A binder at this site must cover exposed nonpolar side chains while accommodating the charged groups and backbone atoms around them. The surface belongs to nucleoside 2-deoxyribosyltransferase from Burkholderiaceae, and its partner is a 69-residue minibinder with two helices. All structures and binding effects here are computed; none is measured.

Target sequence: MKLYIAGPMSNLPELNFPAFYAEAARLRALGFEIVNPAEVDVGPNPTWLSCMRADIKVLVDCDGIALLPGWEKSPGATLEHTIARGLGLRVMQALHIVGLAGEIPVIAQEAIVEIIEEIESGASEQIAEAQ

Starting binder sequence: QRLNDTREQYEIEVRRVREDLPNALRRIDAKRGYLGAESTERIRAQVAEGFAAIIEQFRRDLREQEARQ

Computed backbone of the complex, before any changes:
């Protein structure tokens, strides 16, 4: 099942990229095929319109749209939602897709650092060696 | 063994997240000219933290599943 992630971007710190990348990674880990608009190559001089055109081209080929919190206040996400409804795509709120363990865990900073170091070590099977 | 299958599934999910992070960071770095250097570094850090939180969530879920046995 191929899902397009829609949510607020231009009005938030860092274009809200961390939220888009995290949600894409979470949903991909669960086995979904994900279109993350923050990953779409928009060329060297992107404009709002050139980005929106690129996003809409990939949206129309998706099976559904996954809506991030705050999408209702985003002109781009609202437009994408309208298109998705008009095309009969499945409309879902992203936080509902995982339901069961969708709660954000409270993570100590030490655990975050350890996990990042595991990833950056580059050793294959490093996860299996962790004790 | 149902528990072994569950553990294998969570390990697959963790591996997917772990393998995705370098690609995500590379794509963010490719946008450095657009984002600016300071914003790029903040985004990289926040994305890495998000990926780590996802890995911990999967590992916590596995521990809870094993404890239900």
């Amino acid at each position: 099942m191929k899902l397009y992630i829609a949510g607020p971007m231009s009005n938030l710190p860092e274009l809200n990229f961390p939220a888009f990348y995290a949600e894409a990674a979470r949903l991909r880990a669960l086995g979904f095929e994900i279109v993350n608009p923050a990953e779409v190559d928009v060329g060297p001089n992107p404009t709002w319109l050139s980005c929106m055109r690129a996003d809409i081209k990939v949206l129309v080929d998706c099976d559904g749209i996954a809506l991030l919190p705050g999408w209702e206040k985003s002109p781009g996400a609202t437009l994408e939602h309208t298109i998705a409804r008009g095309l009969g795509l499945r409309v879902m709120q992203a936080l509902h897709i995982v339901g069961l363990a969708g709660e954000i865990p409270v993570i100590a900073q030490e655990a975050i650092v350890e996990i990042i170091e595991e990833i950056e070590s580059g050793a294959s099977e490093q996860i299996a060696e962790a004790q | 063994q149902r528990l072994n299958d569950t553990r294998e599934q969570y390990e697959i999910e963790v591996r997917r997240v772990r393998e995705d992070l370098p690609n995500a960071l590379r794509r963010i770095d490719a946008k450095r000219g657009y984002l600016g250097a300071e914003s790029t570094e903040r985004i990289r850090a926040q994305v890495a933290e998000g990926f780590a939180a996802i890995i911990e969530q999967f590992r916590r879920d596995l521990r809870e599943q094993e404890a239900r046995q």

Each mutant is compared with the parent sequence, the best design up to that point, which changes only when a substitution is carried forward. Residues belong to the binder unless marked as the target's.

## Mutant 1: position 5

Problem: Should Asp5 to Phe go into the affinity-maturation round?

Solution: No; it is predicted to undermine binding. Asp5 lies in a loop with no steady target contact. With Phe there, the binder cannot be placed reliably, so contacts offer no explanation.

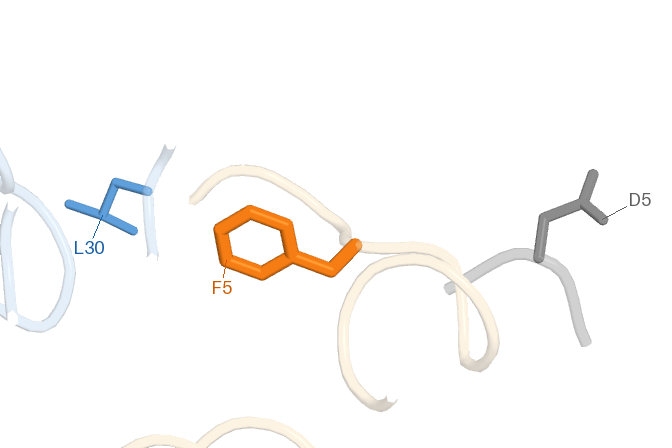
Asp5 to Phe is overlaid on the parent's pose near target Leu30, with the old side chain gray, the new one orange and the target blue. These views use one predicted model apiece and draw its polar contacts as dashes; the text follows the consensus of the predictions, so the two can differ.

## Mutant 2: position 27

Problem: Which binds more tightly, the Arg27 to His mutant or the parent sequence?

Solution: The mutant, by a large predicted margin. In helix 1, Arg27 rests against target Glu39 and forms a salt bridge with it. His keeps the contact without the bridge, while Lys31 leaves target Phe17. These losses do not explain the gain, though a flat ring may fit better than a long, flexible cation. His27 is carried forward.

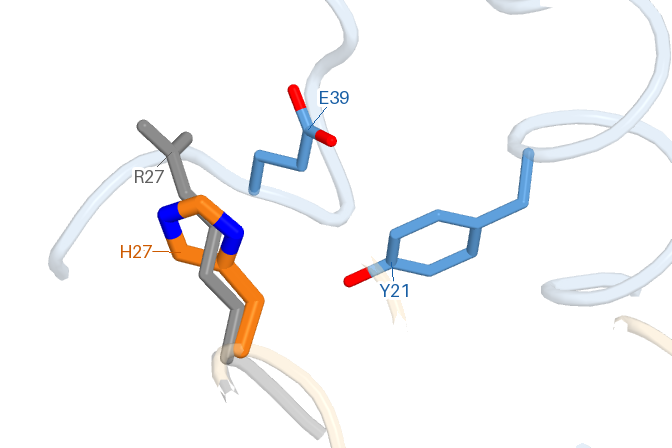
Arg27 to His is shown with target Tyr21 and Glu39.

## Mutant 3: position 13

Problem: Is complex formation favoured or disfavoured by Glu13 to Met?

Solution: Favoured, as modelled. Glu13 in helix 1 touches target Ala29, whereas Met also reaches target Leu30. An uncharged, flexible chain probably suits this nonpolar patch better than a carboxylate. The gain comes despite Phe58 leaving target Leu30 and Arg59 losing its salt bridge to target Glu118. Met13 is carried forward.

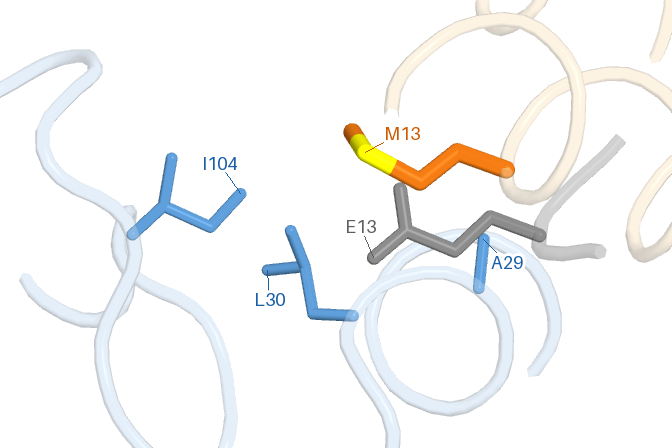
Glu13 to Met is shown with target Ala29, Leu30 and Ile104.

## Mutant 4: position 54

Problem: What is the expected effect of Ile54 to Tyr on binding?

Solution: It is expected to diminish binding greatly. Ile54 in helix 2 lies against target Ala22 and Arg26. Tyr keeps both, reaches target Pro105 and hydrogen-bonds to target Glu23, while nearby binder residues pick up target Ile107 and Ile112. The added contacts do not account for the loss; the ring may be too bulky for the helix to seat well.

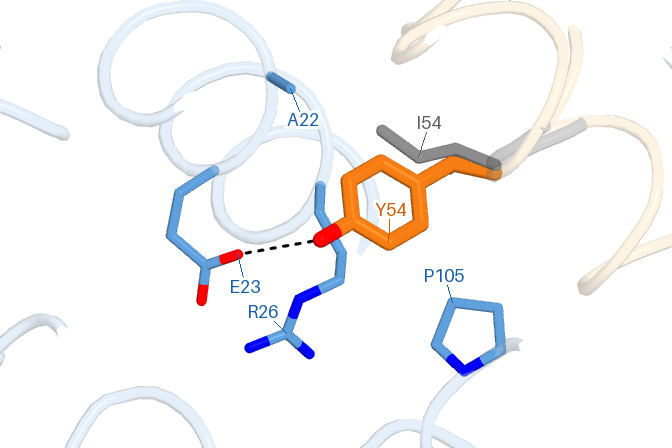
Ile54 to Tyr is overlaid in the new pose with target Ala22, Glu23, Arg26 and Pro105.

## Mutant 5: position 24

Problem: Does Ala24 to Met belong in the affinity-maturation round?

Solution: No; predicted binding falls sharply. Ala24 in helix 1 sits against target Tyr21. Met retains that contact and adds target Glu39, and Lys31 regains target Phe17, but Phe51 loses target Tyr21. The longer side chain may crowd the place where both helices meet this tyrosine.

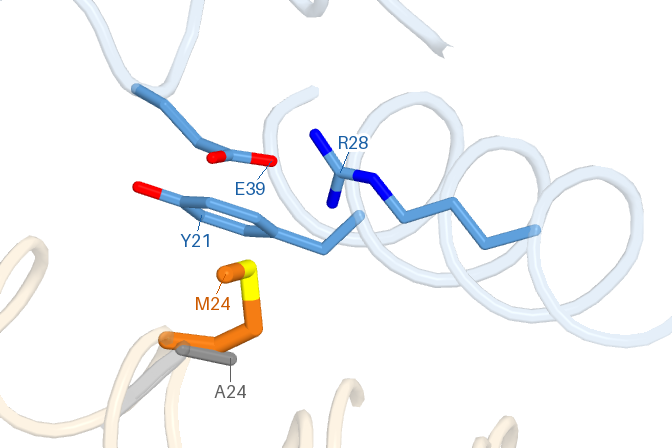
Ala24 to Met is overlaid in the new pose with target Tyr21, Arg28 and Glu39.

## Mutant 6: position 16

Problem: Compare the Arg16 to Tyr mutant with the parent sequence: which binds more tightly?

Solution: The parent is predicted to, by far. Arg16 in helix 1 lies against target Ala29 and hydrogen-bonds to its backbone. The mutant has no dependable modelled position, so its contacts are unknown. A rigid phenol plausibly cannot reproduce arginine's reach and bonding geometry.

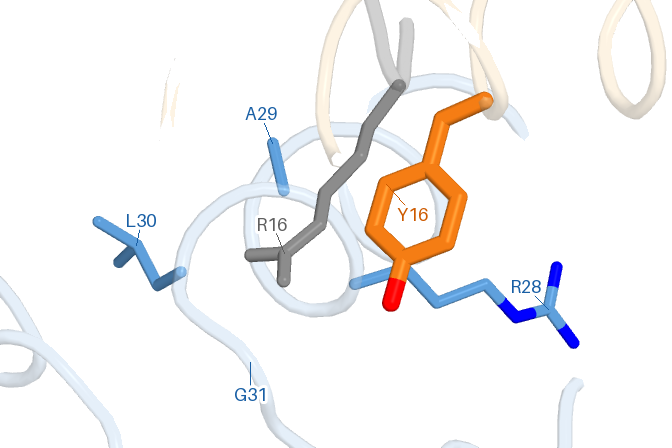
Arg16 to Tyr is overlaid on the parent's pose with target Arg28, Ala29, Leu30 and Gly31.

## Mutant 7: position 5

Problem: Does Asp5 to Phe in the current parent sequence favour or disfavour complex formation?

Solution: It is predicted to favour it. Where Asp5 has no steady partner, Phe meets target Leu100. The binder shifts, and Gln1 and Leu3 settle against target Val98, suggesting a nonpolar anchor for the loop. The same substitution fares worse in Mutant 1, so its value seems to depend on His27, Met13 or both. Phe5 is carried forward.

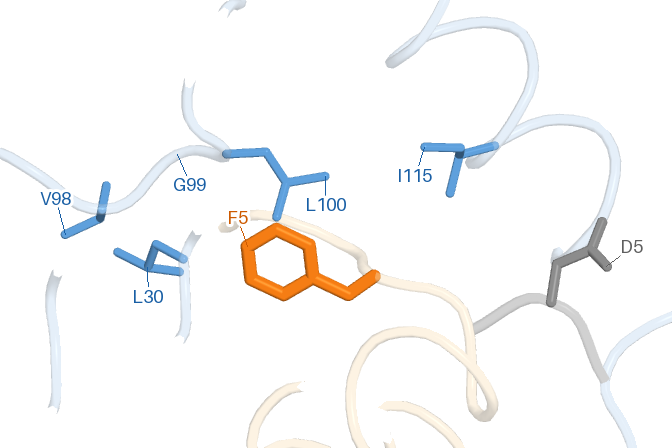
Asp5 to Phe is overlaid in the new pose with target Leu30, Val98, Gly99, Leu100 and Ile115.

## Mutant 8: position 59

Problem: How is Arg59 to Glu expected to affect binding?

Solution: It is expected to have essentially no effect. In this parent, Arg59 in helix 2 makes no lasting target contact, and neither does Glu. That probably explains why reversing the charge matters so little.

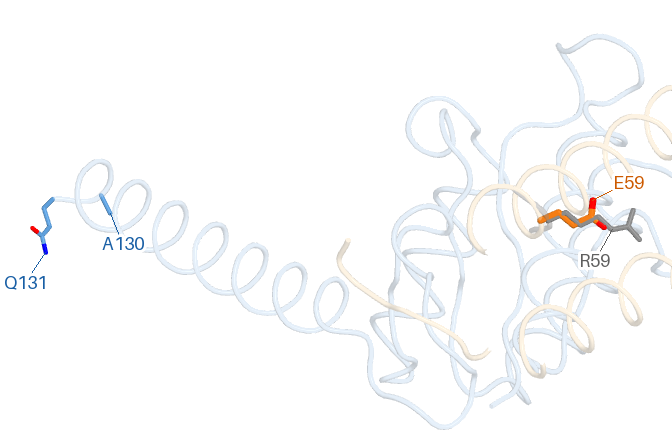
Arg59 to Glu is shown with target Ala130 and Gln131.

## Mutant 9: position 27

Problem: Should His27 to Tyr go into the affinity-maturation round?

Solution: Optional; predicted binding seems unaffected. The binder shifts, but either ring lies against target Tyr21 and Glu39. This fits a preference for a flat ring, with no special need for imidazole. The parent keeps His27.

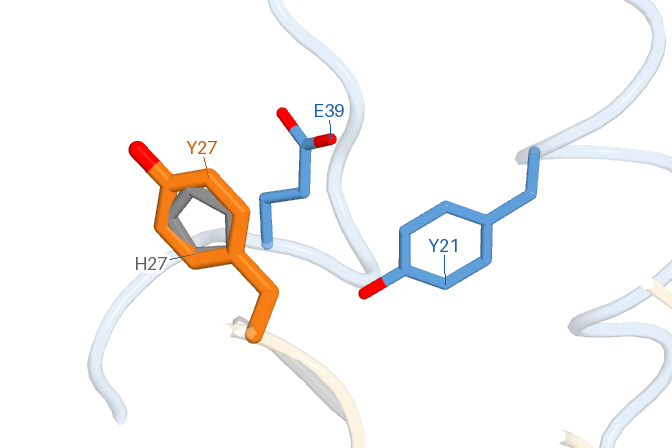
His27 to Tyr is shown with target Tyr21 and Glu39.

## Mutant 10: position 18

Problem: Which holds the target more tightly, the Arg18 to Glu mutant or the parent sequence?

Solution: Neither; they look equivalent in the prediction. Although the pose changes, neither residue at this helix 1 position steadily engages the target, so its charge appears unimportant.

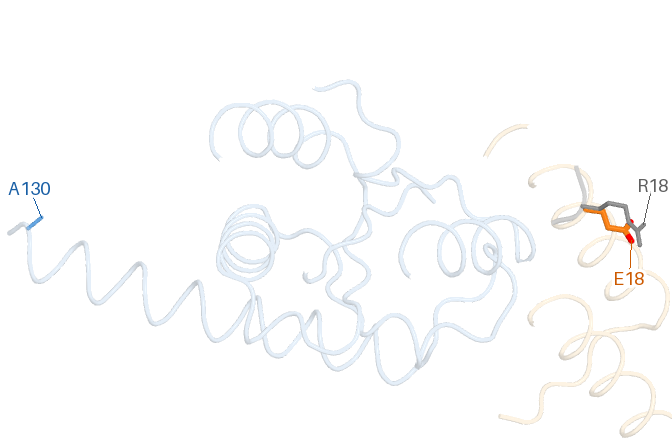
Arg18 to Glu is shown with target Ala130.

## Mutant 11: position 42

Problem: Is complex formation favoured or disfavoured by Arg42 to His?

Solution: Disfavoured, as computed. Arg42 in helix 2 forms a salt bridge with target Glu14. His, shorter and mostly neutral, touches that glutamate without the bridge, a likely cause of the decline. As the binder shifts, Ser39 loses its hydrogen bond to target Glu14, and Gln1 and Phe5 lose their contacts. New contacts with target Phe17 and Ile119 apparently do not compensate.

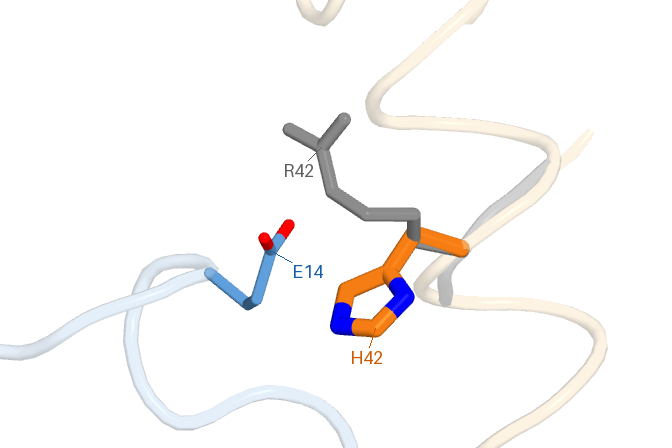
Arg42 to His is overlaid in the new pose with target Glu14.

## Mutant 12: position 46

Problem: In brief, what is the expected effect of Gln46 to Arg?

Solution: No appreciable change in binding is expected. Both residues reach from helix 2 to target Pro18, probably through their methylene groups. In the shifted pose, Phe5 gains target Gly99, Gln1 leaves target Val98, and Ser39 loses its hydrogen bond to target Glu14.

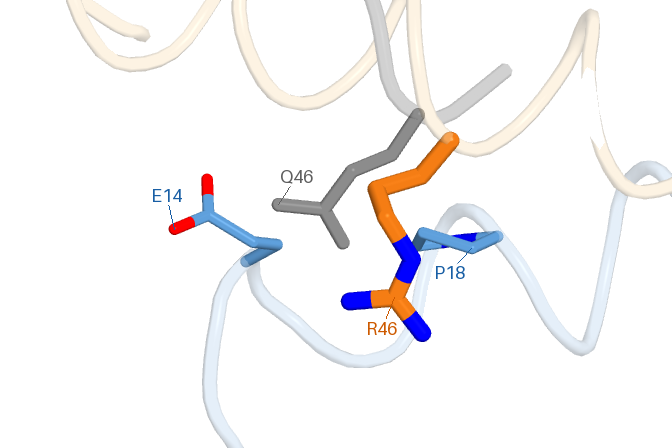
Gln46 to Arg is shown with target Glu14 and Pro18.

## Mutant 13: position 54

Problem: Should affinity maturation include Ile54 to Val?

Solution: Optional; modelled binding is about the same. Val preserves the contacts with target Ala22 and Arg26, and the accompanying shift includes Phe58 meeting target Arg26. Taken with the Tyr result, this suggests that a compact, branched side chain suits the position.

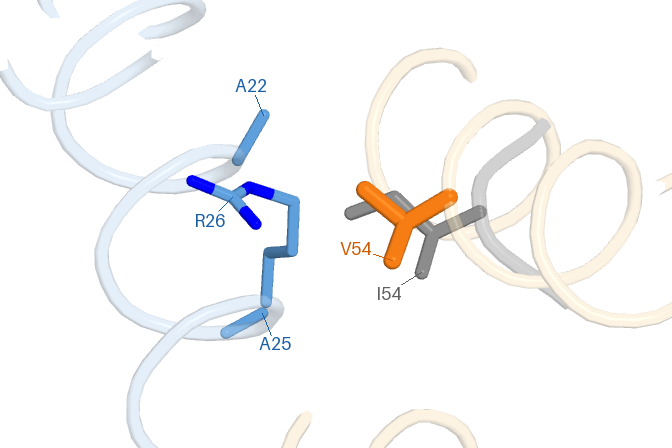
Ile54 to Val is shown with target Ala22, Ala25 and Arg26.

## Mutant 14: position 3

Problem: Compare the Leu3 to Gln mutant with the parent sequence: which binds more tightly?

Solution: Neither has a predicted advantage. Leu3 in the loop touches target Val98, and Gln, in a shifted pose, touches target Val98 and Gly99. This contact apparently does not require a fully nonpolar side chain.

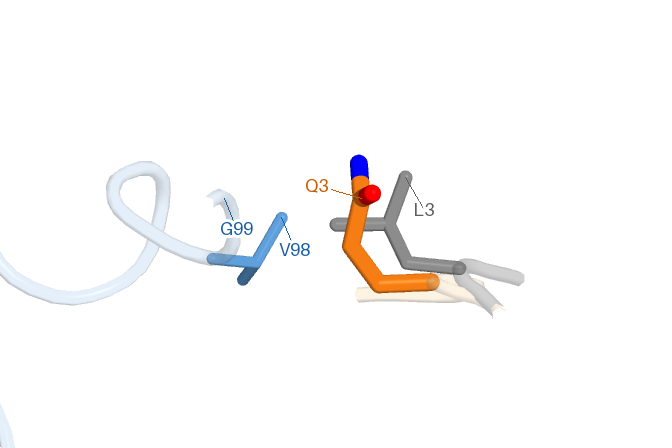
Leu3 to Gln is overlaid in the new pose with target Val98 and Gly99.

## Mutant 15: position 42

Problem: Does Arg42 to Tyr favour or disfavour complex formation?

Solution: It is predicted to disfavour it. Tyr stays against target Glu14 but cannot form arginine's salt bridge. The binder also moves, with Phe5 gaining target Gly99 and Gln1 leaving target Val98. Both His and Tyr give up the bridge and fare worse, which points to the charge pairing as important.

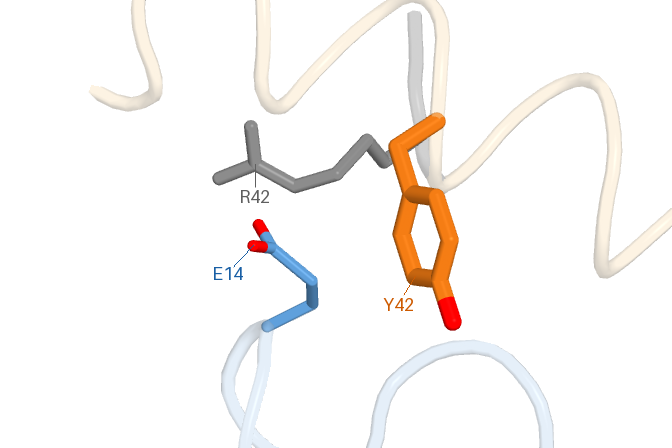
Arg42 to Tyr is shown with target Glu14.

## Mutant 16: position 31

Problem: What is the expected effect of Lys31 to Ala on binding?

Solution: It is expected to leave binding much the same. Lys31 in helix 1 hydrogen-bonds to the backbone of target Ala38 and Val40, whereas Ala has no stable contact. The binder shifts, and Tyr34 trades target Leu15 for target Val42. The lysine's bonds may be worth little because water can replace them.

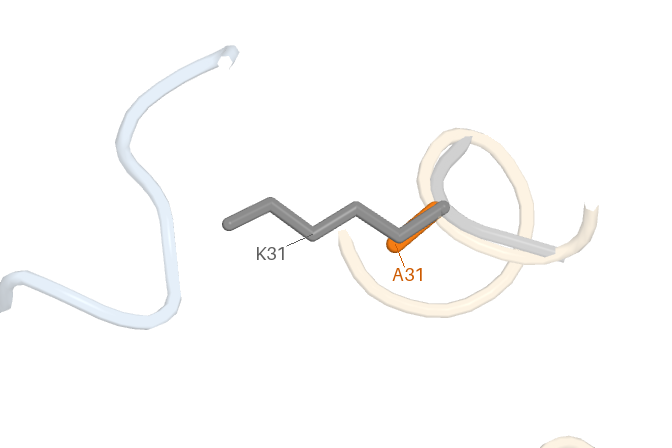
Lys31 to Ala is overlaid in the new pose, with no target residue close enough to draw.

## Mutant 17: position 59

Problem: Should Arg59 to His go into the affinity-maturation round?

Solution: Optional; computed binding seems unaffected. Neither side chain holds a steady target contact, though a shift brings Phe5 to target Gly99. As with Glu, the position appears tolerant.

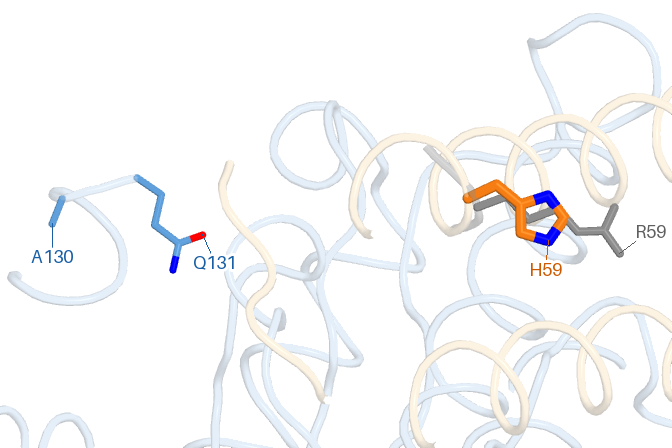
Arg59 to His is shown with target Ala130 and Gln131.

## Mutant 18: position 31

Problem: Which binds more tightly, the Lys31 to Tyr mutant or the parent sequence?

Solution: The parent does, as predicted. Tyr exchanges the backbone hydrogen bonds to target Ala38 and Val40 for contact with target Phe17, and Gln1 leaves target Val98 as the binder moves. Ala loses the same interactions without penalty, so the likelier cost is accommodating a bulky ring.

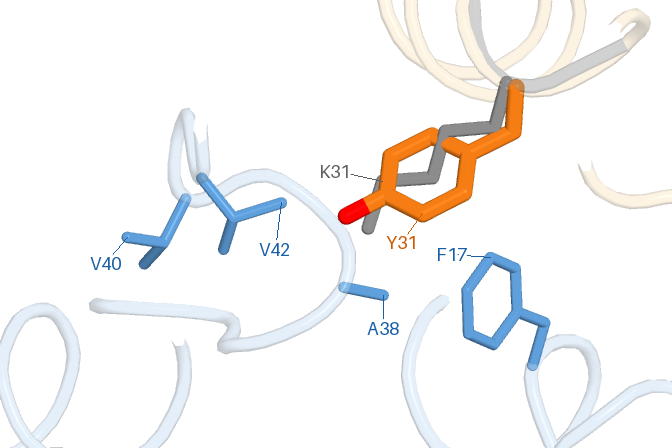
Lys31 to Tyr is overlaid in the new pose with target Phe17, Ala38, Val40 and Val42.

## Mutant 19: position 51

Problem: Is complex formation favoured or disfavoured by Phe51 to His?

Solution: Neither; predicted formation is about the same. Phe51 in helix 2 spans target Tyr21 and Ala25, while His keeps only the alanine. In the shifted pose, Asp20 touches target Ala25 and forms a salt bridge with target Arg28, which may offset the loss.

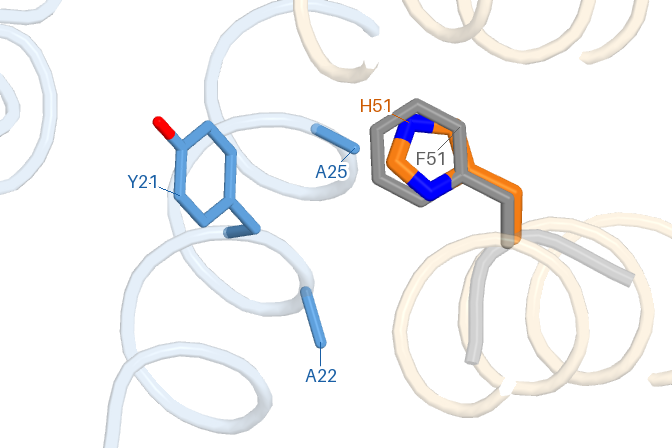
Phe51 to His is shown with target Tyr21, Ala22 and Ala25.

## The resulting design

The best design overall is Mutant 7, which combines Arg27 to His, Glu13 to Met and Asp5 to Phe. It is predicted to bind far better than the start, and its interface is modelled with confidence.

Final sequence: QRLNFTREQYEIMVRRVREDLPNALRHIDAKRGYLGAESTERIRAQVAEGFAAIIEQFRRDLREQEARQ

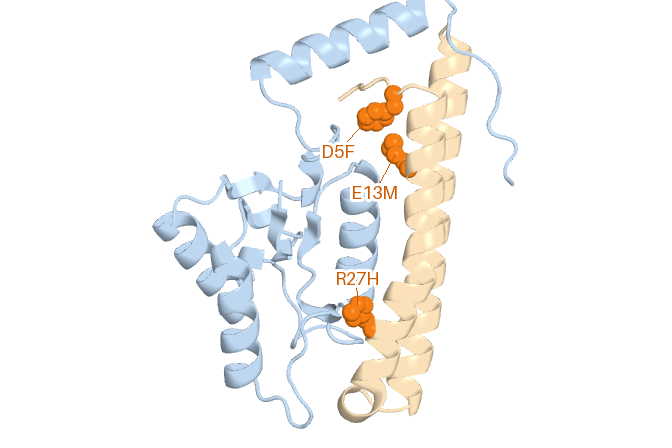
The final complex has the target in pale blue and the binder in pale orange, with Phe5, Met13 and His27 as orange spheres.

## What this target wants

The predictions favour a largely nonpolar face over target Phe17, Pro18, Tyr21, Ala22 and Ala25, supplied chiefly by Ala24, Ile28, Ile43, Val47, Phe51 and Ile54. Size seems to matter: position 24 does better with Ala than Met, and position 54 accepts compact Ile or Val. Position 27 prefers a ring, His or Tyr, against target Tyr21 and Glu39.

Around this core, the predictions favour Met13 against target Ala29 and Leu30, Arg16 bonded to the backbone of target Ala29, and Arg42 paired with target Glu14. Phe5 against target Leu100 helps once Met13 and His27 are present. Positions 3, 18, 46, 51 and 59 tolerate the substitutions tried, and position 31 accepts Ala.

The changes to avoid are added bulk at positions 24, 31 and 54, and rings in place of Arg16 or Arg42. Extra contacts alone are a poor guide to predicted binding, which appears to depend more on how well each side chain's size and chemistry fit its part of the surface.